# Shaping a minibinder for a RelE/ParE toxin

A tyrosine on one of the target's helices offers a binder two kinds of chemistry: a flat aromatic face and a polar hydroxyl tip. It belongs to a RelE/ParE family toxin from a type II toxin-antitoxin system in Bacteroidota, and the sequence shown may be one domain of that protein. All structures and binding outcomes here come from computational prediction rather than measurement.

Target: MEKVVKKVIYSSKFFNDLQTIYLYGYEALGSTIADIFQEKILHLTYGLSYQSYLYPECRHLATKTQIYRNIILDDYLIIYRIKSTKIKVLRVLHGSRKIKTIKAVKKIKTK

Starting binder: EDLSVADQVDSYEKFLKKLKKKTKGSKDSDKMLKRQVRIGETLLALSIDVPDKTAKKLFEKLLSQ

This is the structural model for those sequences.
């Protein structure tokens, strides 16, 4: 457990990712399964406020301090960044996405 | 890379229109759309670029449409 509870914030790209995943899940599997999967994603991201170091470093975003990490949920990666007072959830991407797309996550800024 | 608040709301409005079209004739369409609006409101309020009051007002307009 972390000593300090951190605020979880979300990027605009994560917001769009979540929409895309929901539409796909609804079309493929129906609303019940799409709702459950979306809820799982959000539930896991809410928990990052107190367990952000629980999950492994994102292999394609290695840093000296290992601040880019990911939660693996089925075939998806929930990619986030740890800062001193905040956790920023950056993307939720299908794990088959190209490495170039994953590496571009470093360009997402917190303004 | 990050979208402006207005662009995020516009993107979400388009998402809701697509979802409404795909759920046409479904008994639970209205309930599902309302749930999605509430999720969008929450995520927008948790953006560092958007005050809570502003996010709530934008998504309340979406519900009233």
């Amino acid at each position: 457990m972390e000593k300090v509870v951190k605020k979880v914030i979300y990027s605009s790209k994560f917001f769009n990712d979540l929409q895309t995943i929901y539409l796909y899940g609804y079309e493929a599997l129906g609303s019940t399964i799409a709702d459950i999967f979306q809820e799982k994603i959000l539930h896991l991201t809410y928990g990052l406020s107190y367990q952000s170091y629980l999950y492994p470093e994102c292999r394609h975003l290695a840093t000296k301090t290992q601040i880019y990490r990911n939660i693996i949920l089925d075939d998806y990666l929930i990619i986030y960044r740890i800062k001193s007072t905040k956790i920023k959830v950056l993307r939720v991407l299908h794990g088959s996405r190209k490495i170039k797309t994953i590496k571009a996550v470093k360009k997402i800024k917190t303004k | 890379e990050d979208l402006s608040v207005a662009d995020q709301v516009d993107s979400y409005e388009k998402f809701l229109k697509k979802l409404k079209k795909k759920t046409k004739g479904s008994k639970d369409s209205d309930k599902m759309l309302k749930r999605q609006v509430r999720i969008g409101e929450t995520l927008l309020a948790l953006s560092i670029d958007v005050p809570d009051k502003t996010a709530k007002k934008l998504f309340e307009k979406l519900l009233s449409q």

That tyrosine is the target's Tyr22, in a largely helical site that also includes a strand around Tyr10. The binder has 65 residues and three helices, and meets the site mainly with the first two. In each round, a script makes changes to the binder, and the variant is compared with the incumbent, the best design so far.

## Round 1: E1W/Q8M/G40V

E1W/Q8M/G40V is predicted to diminish binding, so the starting design stays. In binder helix 1, Met8 keeps the glutamine's contact with target Ser12 and adds target Phe15, which Val40 in helix 2 only grazes. At the N-terminus, Trp1 finds no lasting partner, and binder Asp2 loses its hydrogen bonds to target Ser12. That loss may outweigh the added packing, though no single change can be blamed.

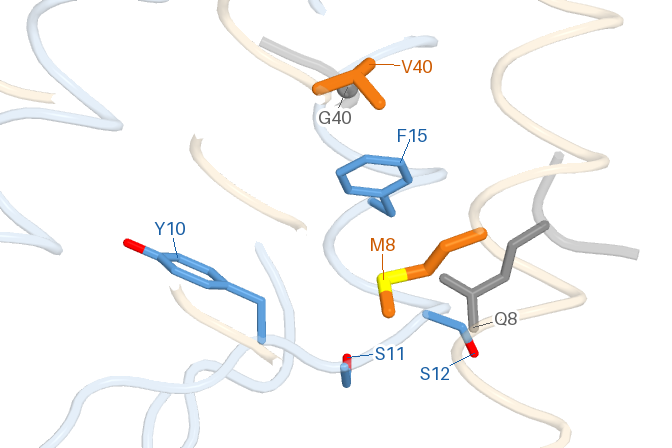
Q8M and G40V near target Tyr10, Ser11, Ser12 and Phe15, with old side chains in gray, new ones in orange and target residues in blue. Here and below, any dashes link polar atoms that lie close in one sampled model; the discussion ignores those that don't recur across predictions.

## Round 2: Q36I

Q36I comes out far behind in the prediction, with no reliable placement on the target. In helix 2, binder Gln36 lies against target Tyr22 and hydrogen-bonds to target Gln38. Isoleucine is shorter, branches close to the backbone and has no amide, so it probably cannot do both jobs.

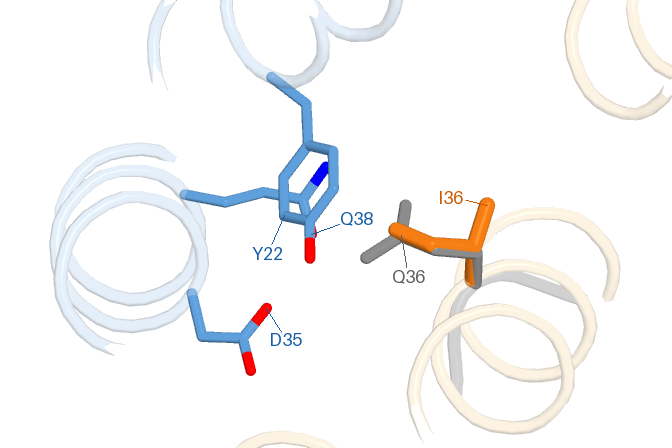
Q36I with target Tyr22, Asp35 and Gln38.

## Round 3: I39P/L43I/F59I

I39P/L43I/F59I is predicted to be highly deleterious, and the complex becomes uncertain. Binder Ile39 and Leu43, both in helix 2, normally cover target Leu42, with Leu43 also reaching target Tyr10 and Phe15. Binder Phe59 in helix 3 is peripheral. Proline interrupts a helix's backbone hydrogen bonding, making it a plausible but unproven cause.

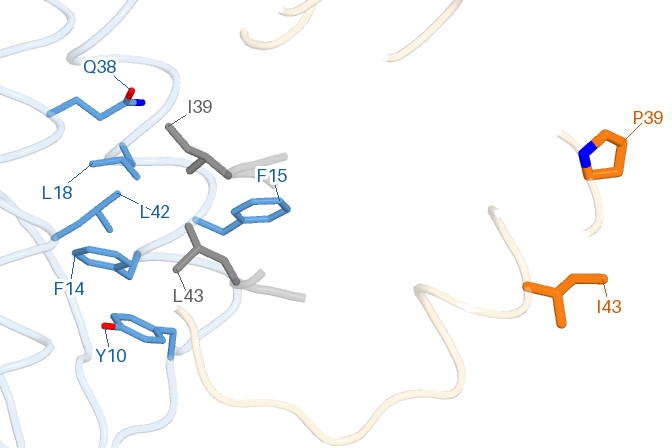
L43I and I39P near target Tyr10, Phe15 and Leu42, with the variant overlaid on the earlier pose.

## Round 4: L3R/L19I/K22R

With L3R/L19I/K22R, the design comes out behind in the prediction. Binder Arg3 gives up the leucine's packing and backbone hydrogen bond with target Ser12. In helix 1, Ile19 still meets target Tyr22 and Leu23, while Arg22 keeps the salt bridge to target Glu27 but leaves target Leu23 and Tyr26. Even a swap that preserves charge can alter packing.

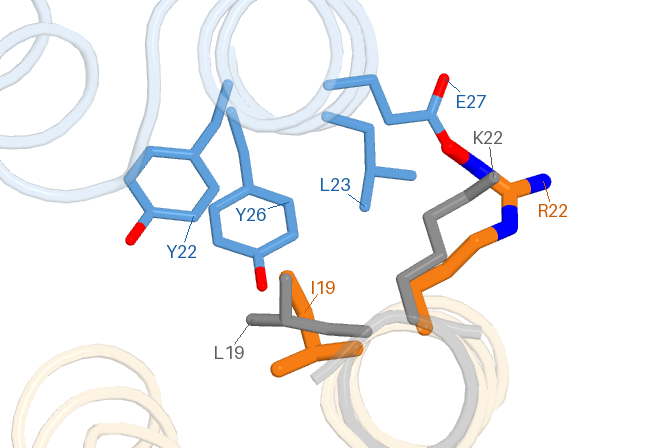
K22R and L19I beside target Tyr22, Leu23, Tyr26 and Glu27.

## Round 5: L19E/R35V/L43I

L19E/R35V/L43I is predicted to diminish binding sharply, leaving no trustworthy arrangement of the two chains. Binder Glu19 brings a charge to the position facing target Tyr22 and Leu23. In helix 2, Val35 cannot reproduce the arginine's salt bridge to target Asp35 or its hydrogen bond to target Gln38. Either could be costly, as could reshaping binder Leu43.

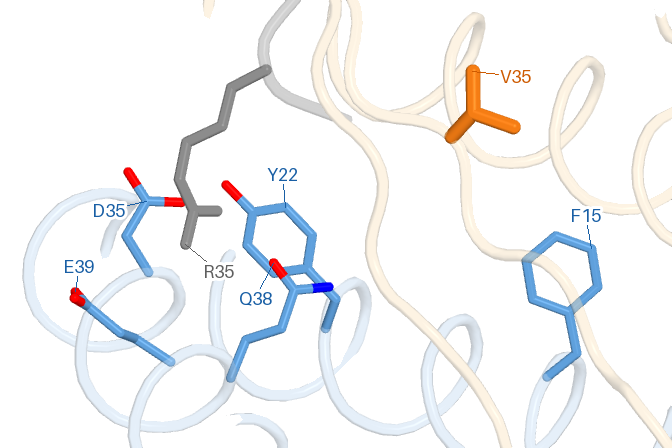
R35V near target Asp35, Gln38 and Glu39, with the variant overlaid on the earlier pose.

## Round 6: Y12W/M32V/I39V

Y12W/M32V/I39V is predicted to boost binding and becomes the incumbent. In helix 1, Trp12 keeps the tyrosine's contact with target Phe15 but drops target Gln19. In helix 2, Val32 retains target Tyr22 while releasing Tyr26, and Val39 shifts from target Leu42 to Gln38. The contacts do not explain the gain, which belongs to the group as a whole.

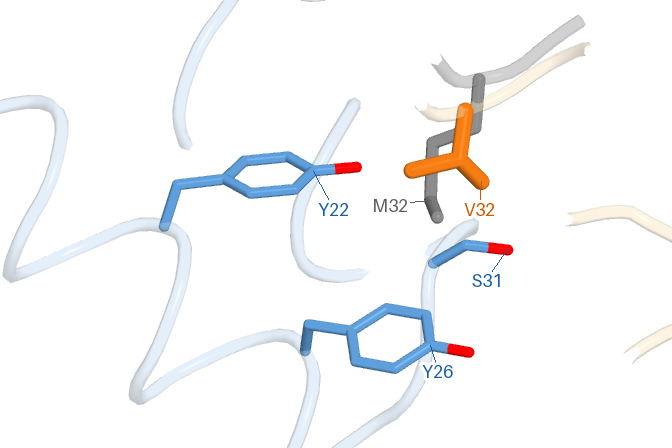
M32V with target Tyr22, Tyr26 and Ser31.

## Round 7: E1R/Q8F/L44P

The prediction puts E1R/Q8F/L44P far behind, and the binder sits differently. Its Phe8 now nestles among target Tyr10, Phe14, Phe15, Leu18 and Leu42, and Arg1 forms a backbone hydrogen bond with target Ser12. Pro44, however, has no lasting target contact and may distort helix 2. Rich local packing does not guarantee a better complex.

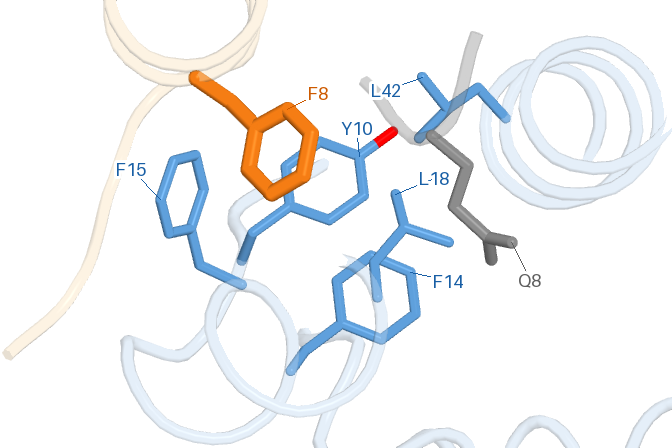
Q8F among target Tyr10, Phe14, Phe15, Leu18 and Leu42, with the old binder overlaid on the new pose.

## Round 8: L43W

L43W is predicted to be neutral and is not carried forward. Tryptophan keeps the leucine's contacts with target Tyr10, Phe15 and Leu42 and extends to target Tyr46, while binder Gln8 loses touch with target Phe15. This hydrophobic patch seems to have room for a larger side chain without rewarding it.

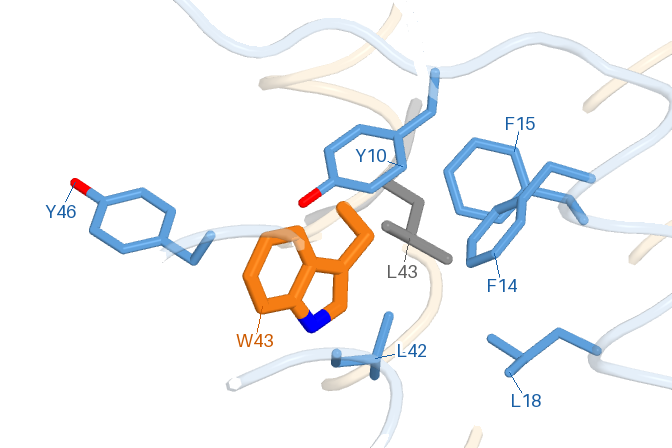
L43W against target Tyr10, Phe15, Leu42 and Tyr46.

## Round 9: F15I/R35G/L43K

F15I/R35G/L43K is predicted to be very harmful, and no dependable complex emerges. Binder position 15, in helix 1, loses the ring that rests on target Gln19, Tyr22 and Leu23. Gly35 removes the arginine's polar contacts and favors a looser helix, while Lys43 brings charge to the patch around target Leu42. Their separate effects cannot be untangled.

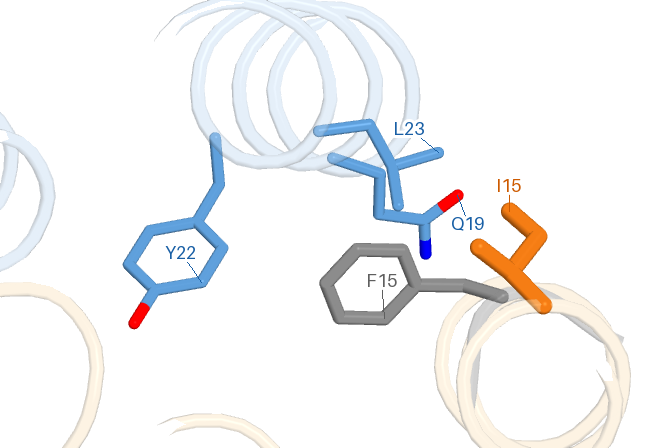
F15I near target Gln19, Tyr22 and Leu23, with the variant overlaid on the earlier pose.

## Round 10: E1I/F15M/Q36M

E1I/F15M/Q36M falls far behind in the prediction, its placement unresolved. Binder Glu1 only brushes target Lys109, so the methionines are likelier causes. Met15 replaces a rigid ring with a flexible chain. Met36 is unbranched like glutamine but lacks the amide that bonds to target Gln38, which hints that branching alone may not explain round 2.

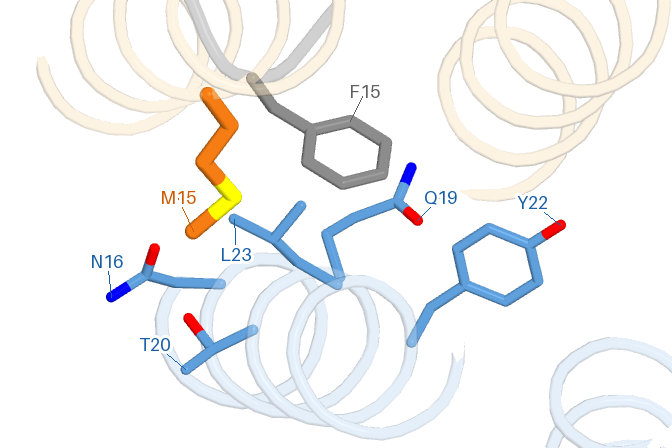
F15M near target Gln19, Tyr22 and Leu23.

## Round 11: L19A/R35Y/D49F

For L19A/R35Y/D49F, the predicted effect is strongly deleterious, with no convincing binding position. Binder Ala19 offers little surface to target Tyr22 and Leu23. Neither Tyr35 nor Phe49 is charged, so they cannot preserve the salt bridges to target Asp35 and, from the loop after helix 2, to target Lys7. All of these losses may contribute.

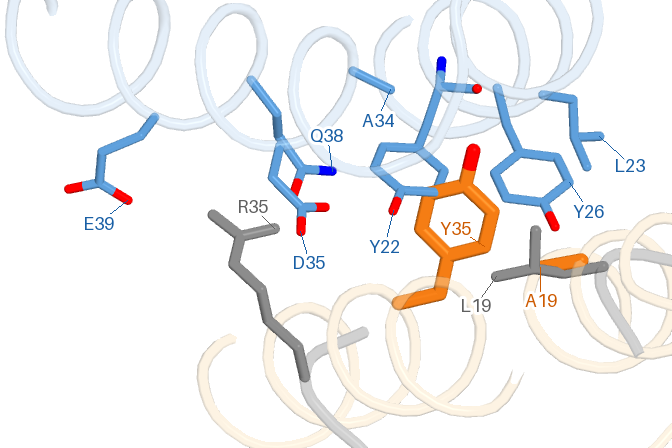
R35Y and L19A near target Tyr22, Leu23, Asp35 and Gln38, with the variant overlaid on the earlier pose.

## Round 12: F15Y

F15Y comes out ahead in the prediction and joins the incumbent. Binder Tyr15 rests on the same target residues as the phenylalanine: Gln19, Tyr22 and Leu23. Its hydroxyl may suit this partly polar surface, but no new hydrogen bond appears, so the reason remains tentative.

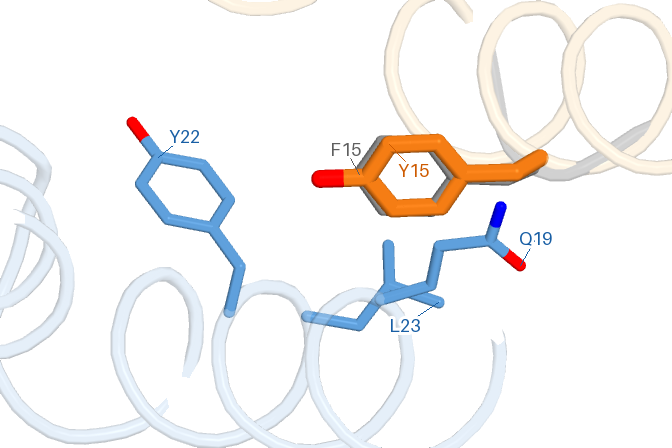
F15Y against target Gln19, Tyr22 and Leu23.

## Round 13: L63K

L63K is predicted to be harmless but brings no gain, and the incumbent stays. Near the end of binder helix 3, neither leucine nor lysine maintains contact with the target, which probably explains the indifference.

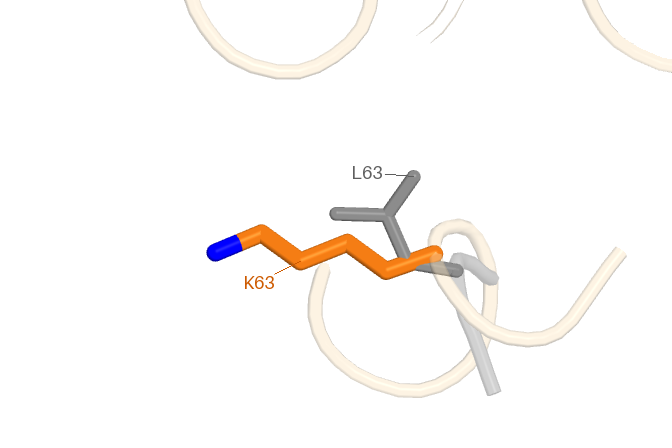
L63K, with no target residue close enough to be drawn.

## Round 14: K22I

K22I leaves predicted binding about unchanged, so the lysine is kept. Isoleucine still touches target Tyr26 and Glu27, but loses target Leu23 and the salt bridge to Glu27. Elsewhere, binder Asp28 gains a hydrogen bond to target Tyr26, Leu44 meets target Phe15, and Asp49 pairs with target Lys86. The original bridge appears dispensable, perhaps because these contacts compensate.

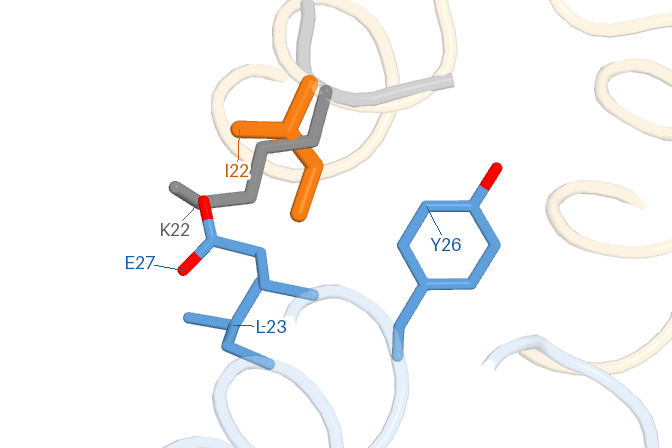
K22I beside target Leu23, Tyr26 and Glu27.

## Round 15: E1D/D2E/A55V

E1D/D2E/A55V is predicted to be beneficial, and all three changes pass into the incumbent. Binder Asp1 only skims target Ile108 and Lys109, and Val55 in helix 3 has no stable contact. Glu2 gives up the aspartate's hydrogen bonds to target Ser12 and salt bridge to target Lys88.

Meanwhile, binder Leu3 gains target Phe15 while losing its backbone bond to Ser12, binder Ser47 moves from target Phe15 to Ile9, and binder Leu46 eases off target Tyr10. The benefit may be indirect. Since the Ser12 bonds disappear here too, their loss is an incomplete explanation for round 1.

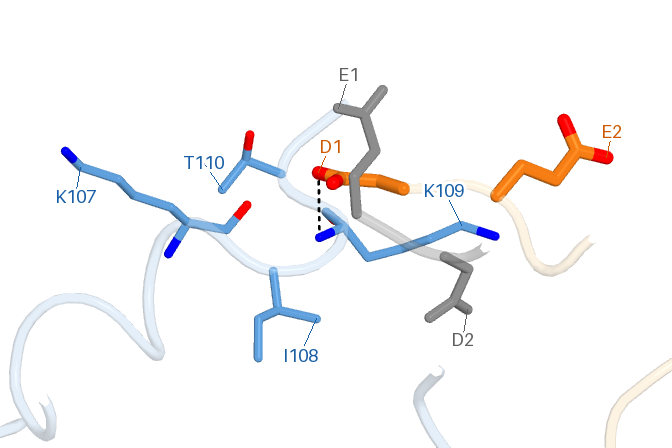
D2E and E1D near target Lys107, Ile108, Lys109 and Thr110, with the old binder overlaid on the new pose.

## Round 16: L19K/T23V/S26D

L19K/T23V/S26D is predicted to diminish binding greatly, and the binder has no well-supported placement. Its Lys19 brings charge to the position facing target Tyr22 and Leu23, as glutamate did in round 5. Val23 and the loop residue Asp26 also alter the binder's edge beside target Tyr26, so lysine is only a suspect.

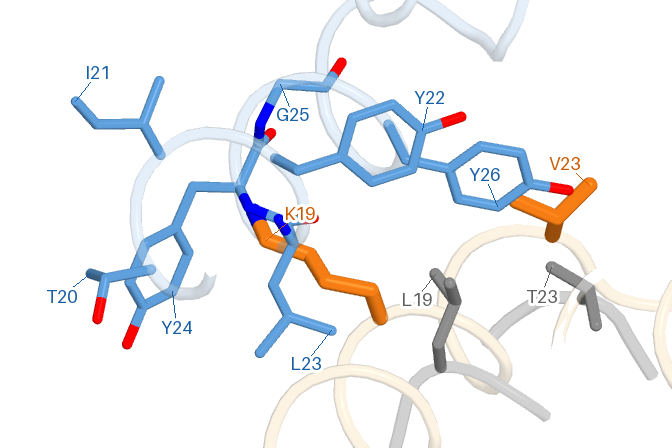
L19K and T23V near target Tyr22, Leu23 and Tyr26, with the variant overlaid on the earlier pose.

## Round 17: Y15L/R35D/L43S

Y15L/R35D/L43S trails far behind in the prediction. Binder Leu15 keeps target Gln19 but loses Leu23, and Ser43 keeps target Phe15 but loses Tyr10 and Leu42. Where the binder's arginine paired with target Asp35 and Glu39, its new aspartate sits near the like charge of target Asp35. Repulsion and thinner packing probably act together.

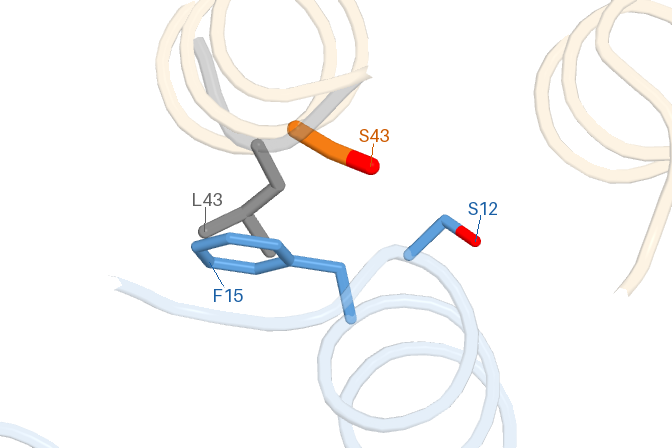
L43S near target Ser12 and Phe15, with the old binder overlaid on the new pose.

## Round 18: S11F

S11F is predicted to be harmful and is set aside. In helix 1, binder Ser11 hydrogen-bonds to target Asn16, whereas phenylalanine can only lean against it. Binder Leu3 also loses target Phe15, and new contacts from binder Glu2 to target Ser11, Ser12 and Lys88 do not make up the difference. A small polar side chain seems the better partner for this amide.

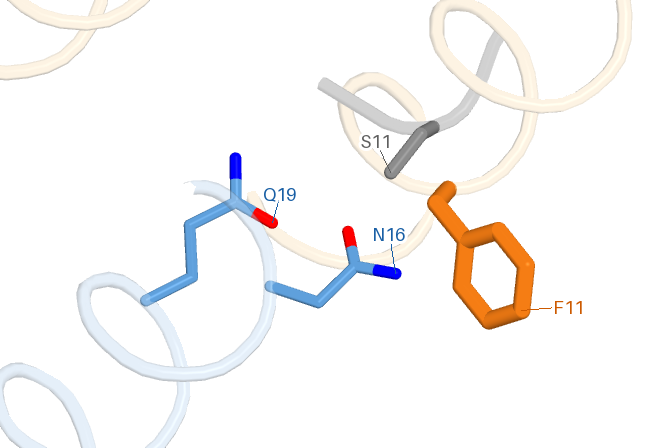
S11F beside target Asn16 and Gln19.

## Round 19: S11F/Y15F/L46I

S11F/Y15F/L46I is predicted to be strongly deleterious. Binder Phe11 scarcely reaches target Asn16 and Gln19, and binder Leu3 and Gln8 both lose target Phe15. There are gains too: binder Phe15 picks up target Tyr22, and Ile46 in helix 2 settles against target Ile9 and Tyr10. The result fits rounds 12 and 18, which favor tyrosine at 15 and serine at 11, while the effect of L46I remains unknown.

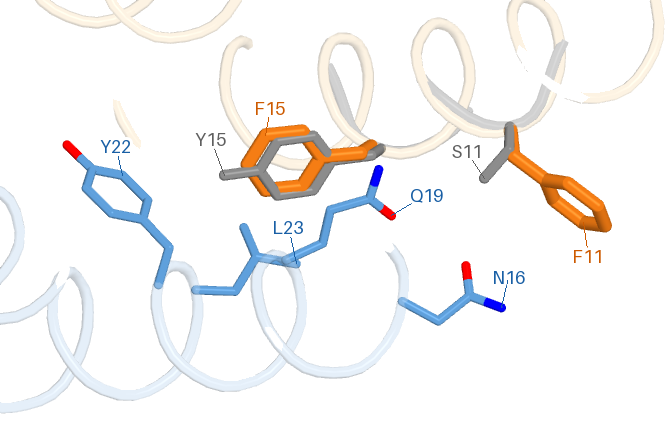
Y15F and S11F near target Asn16, Gln19, Tyr22 and Leu23.

## The final design

The best design overall is the incumbent from round 15, carrying E1D/D2E/Y12W/F15Y/M32V/I39V/A55V. It comes out far ahead of the start in the prediction, with a confidently modelled interface.

Final binder: DELSVADQVDSWEKYLKKLKKKTKGSKDSDKVLKRQVRVGETLLALSIDVPDKTVKKLFEKLLSQ

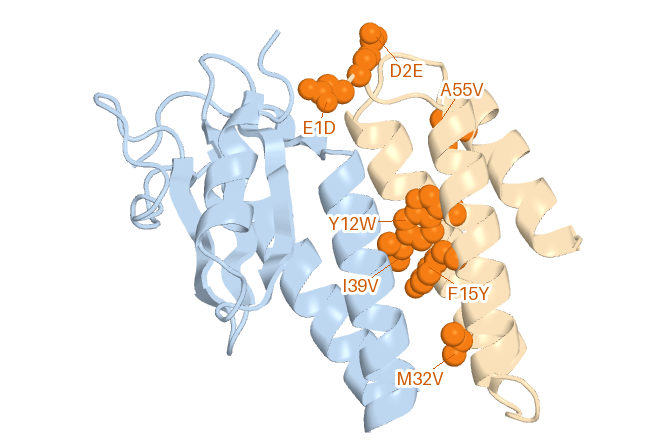
The whole final complex, with the target in pale blue, the binder in pale orange and side chains that differ from the start as orange spheres.

## What this target wants

On binder helix 1, the predictions favor an aromatic ring at 15, with tyrosine ahead of phenylalanine, against target Gln19 and Leu23. They also favor a small hydrogen-bonding residue at 11 for target Asn16. Leucine at 19 covers target Tyr22 and Leu23, though alternatives appear only in combinations. Position 22 accepts either lysine or isoleucine.

On binder helix 2, the clearest predicted preference is for glutamine at 36, resting on target Tyr22 and bonding to Gln38. Arginine at 35 complements target Asp35 and Glu39, and every combination that removes it falls far behind. Position 43 suits a large hydrophobic residue, leucine or tryptophan, over target Tyr10, Phe15 and Leu42. Trp12, Val32 and Val39 are supported only as a group, as are the binder's Asp1, Glu2 and Val55. At the edge, binder Ser47 and Asp49 engage the target's strand at Tyr10 and Lys7.

The predictions argue against isoleucine at binder position 36 and phenylalanine at 11. With less certainty, because the evidence comes from combined changes, they also disfavor proline in helix 2, charge at 19 or 43, an acid at 35, and loss of the ring at 15.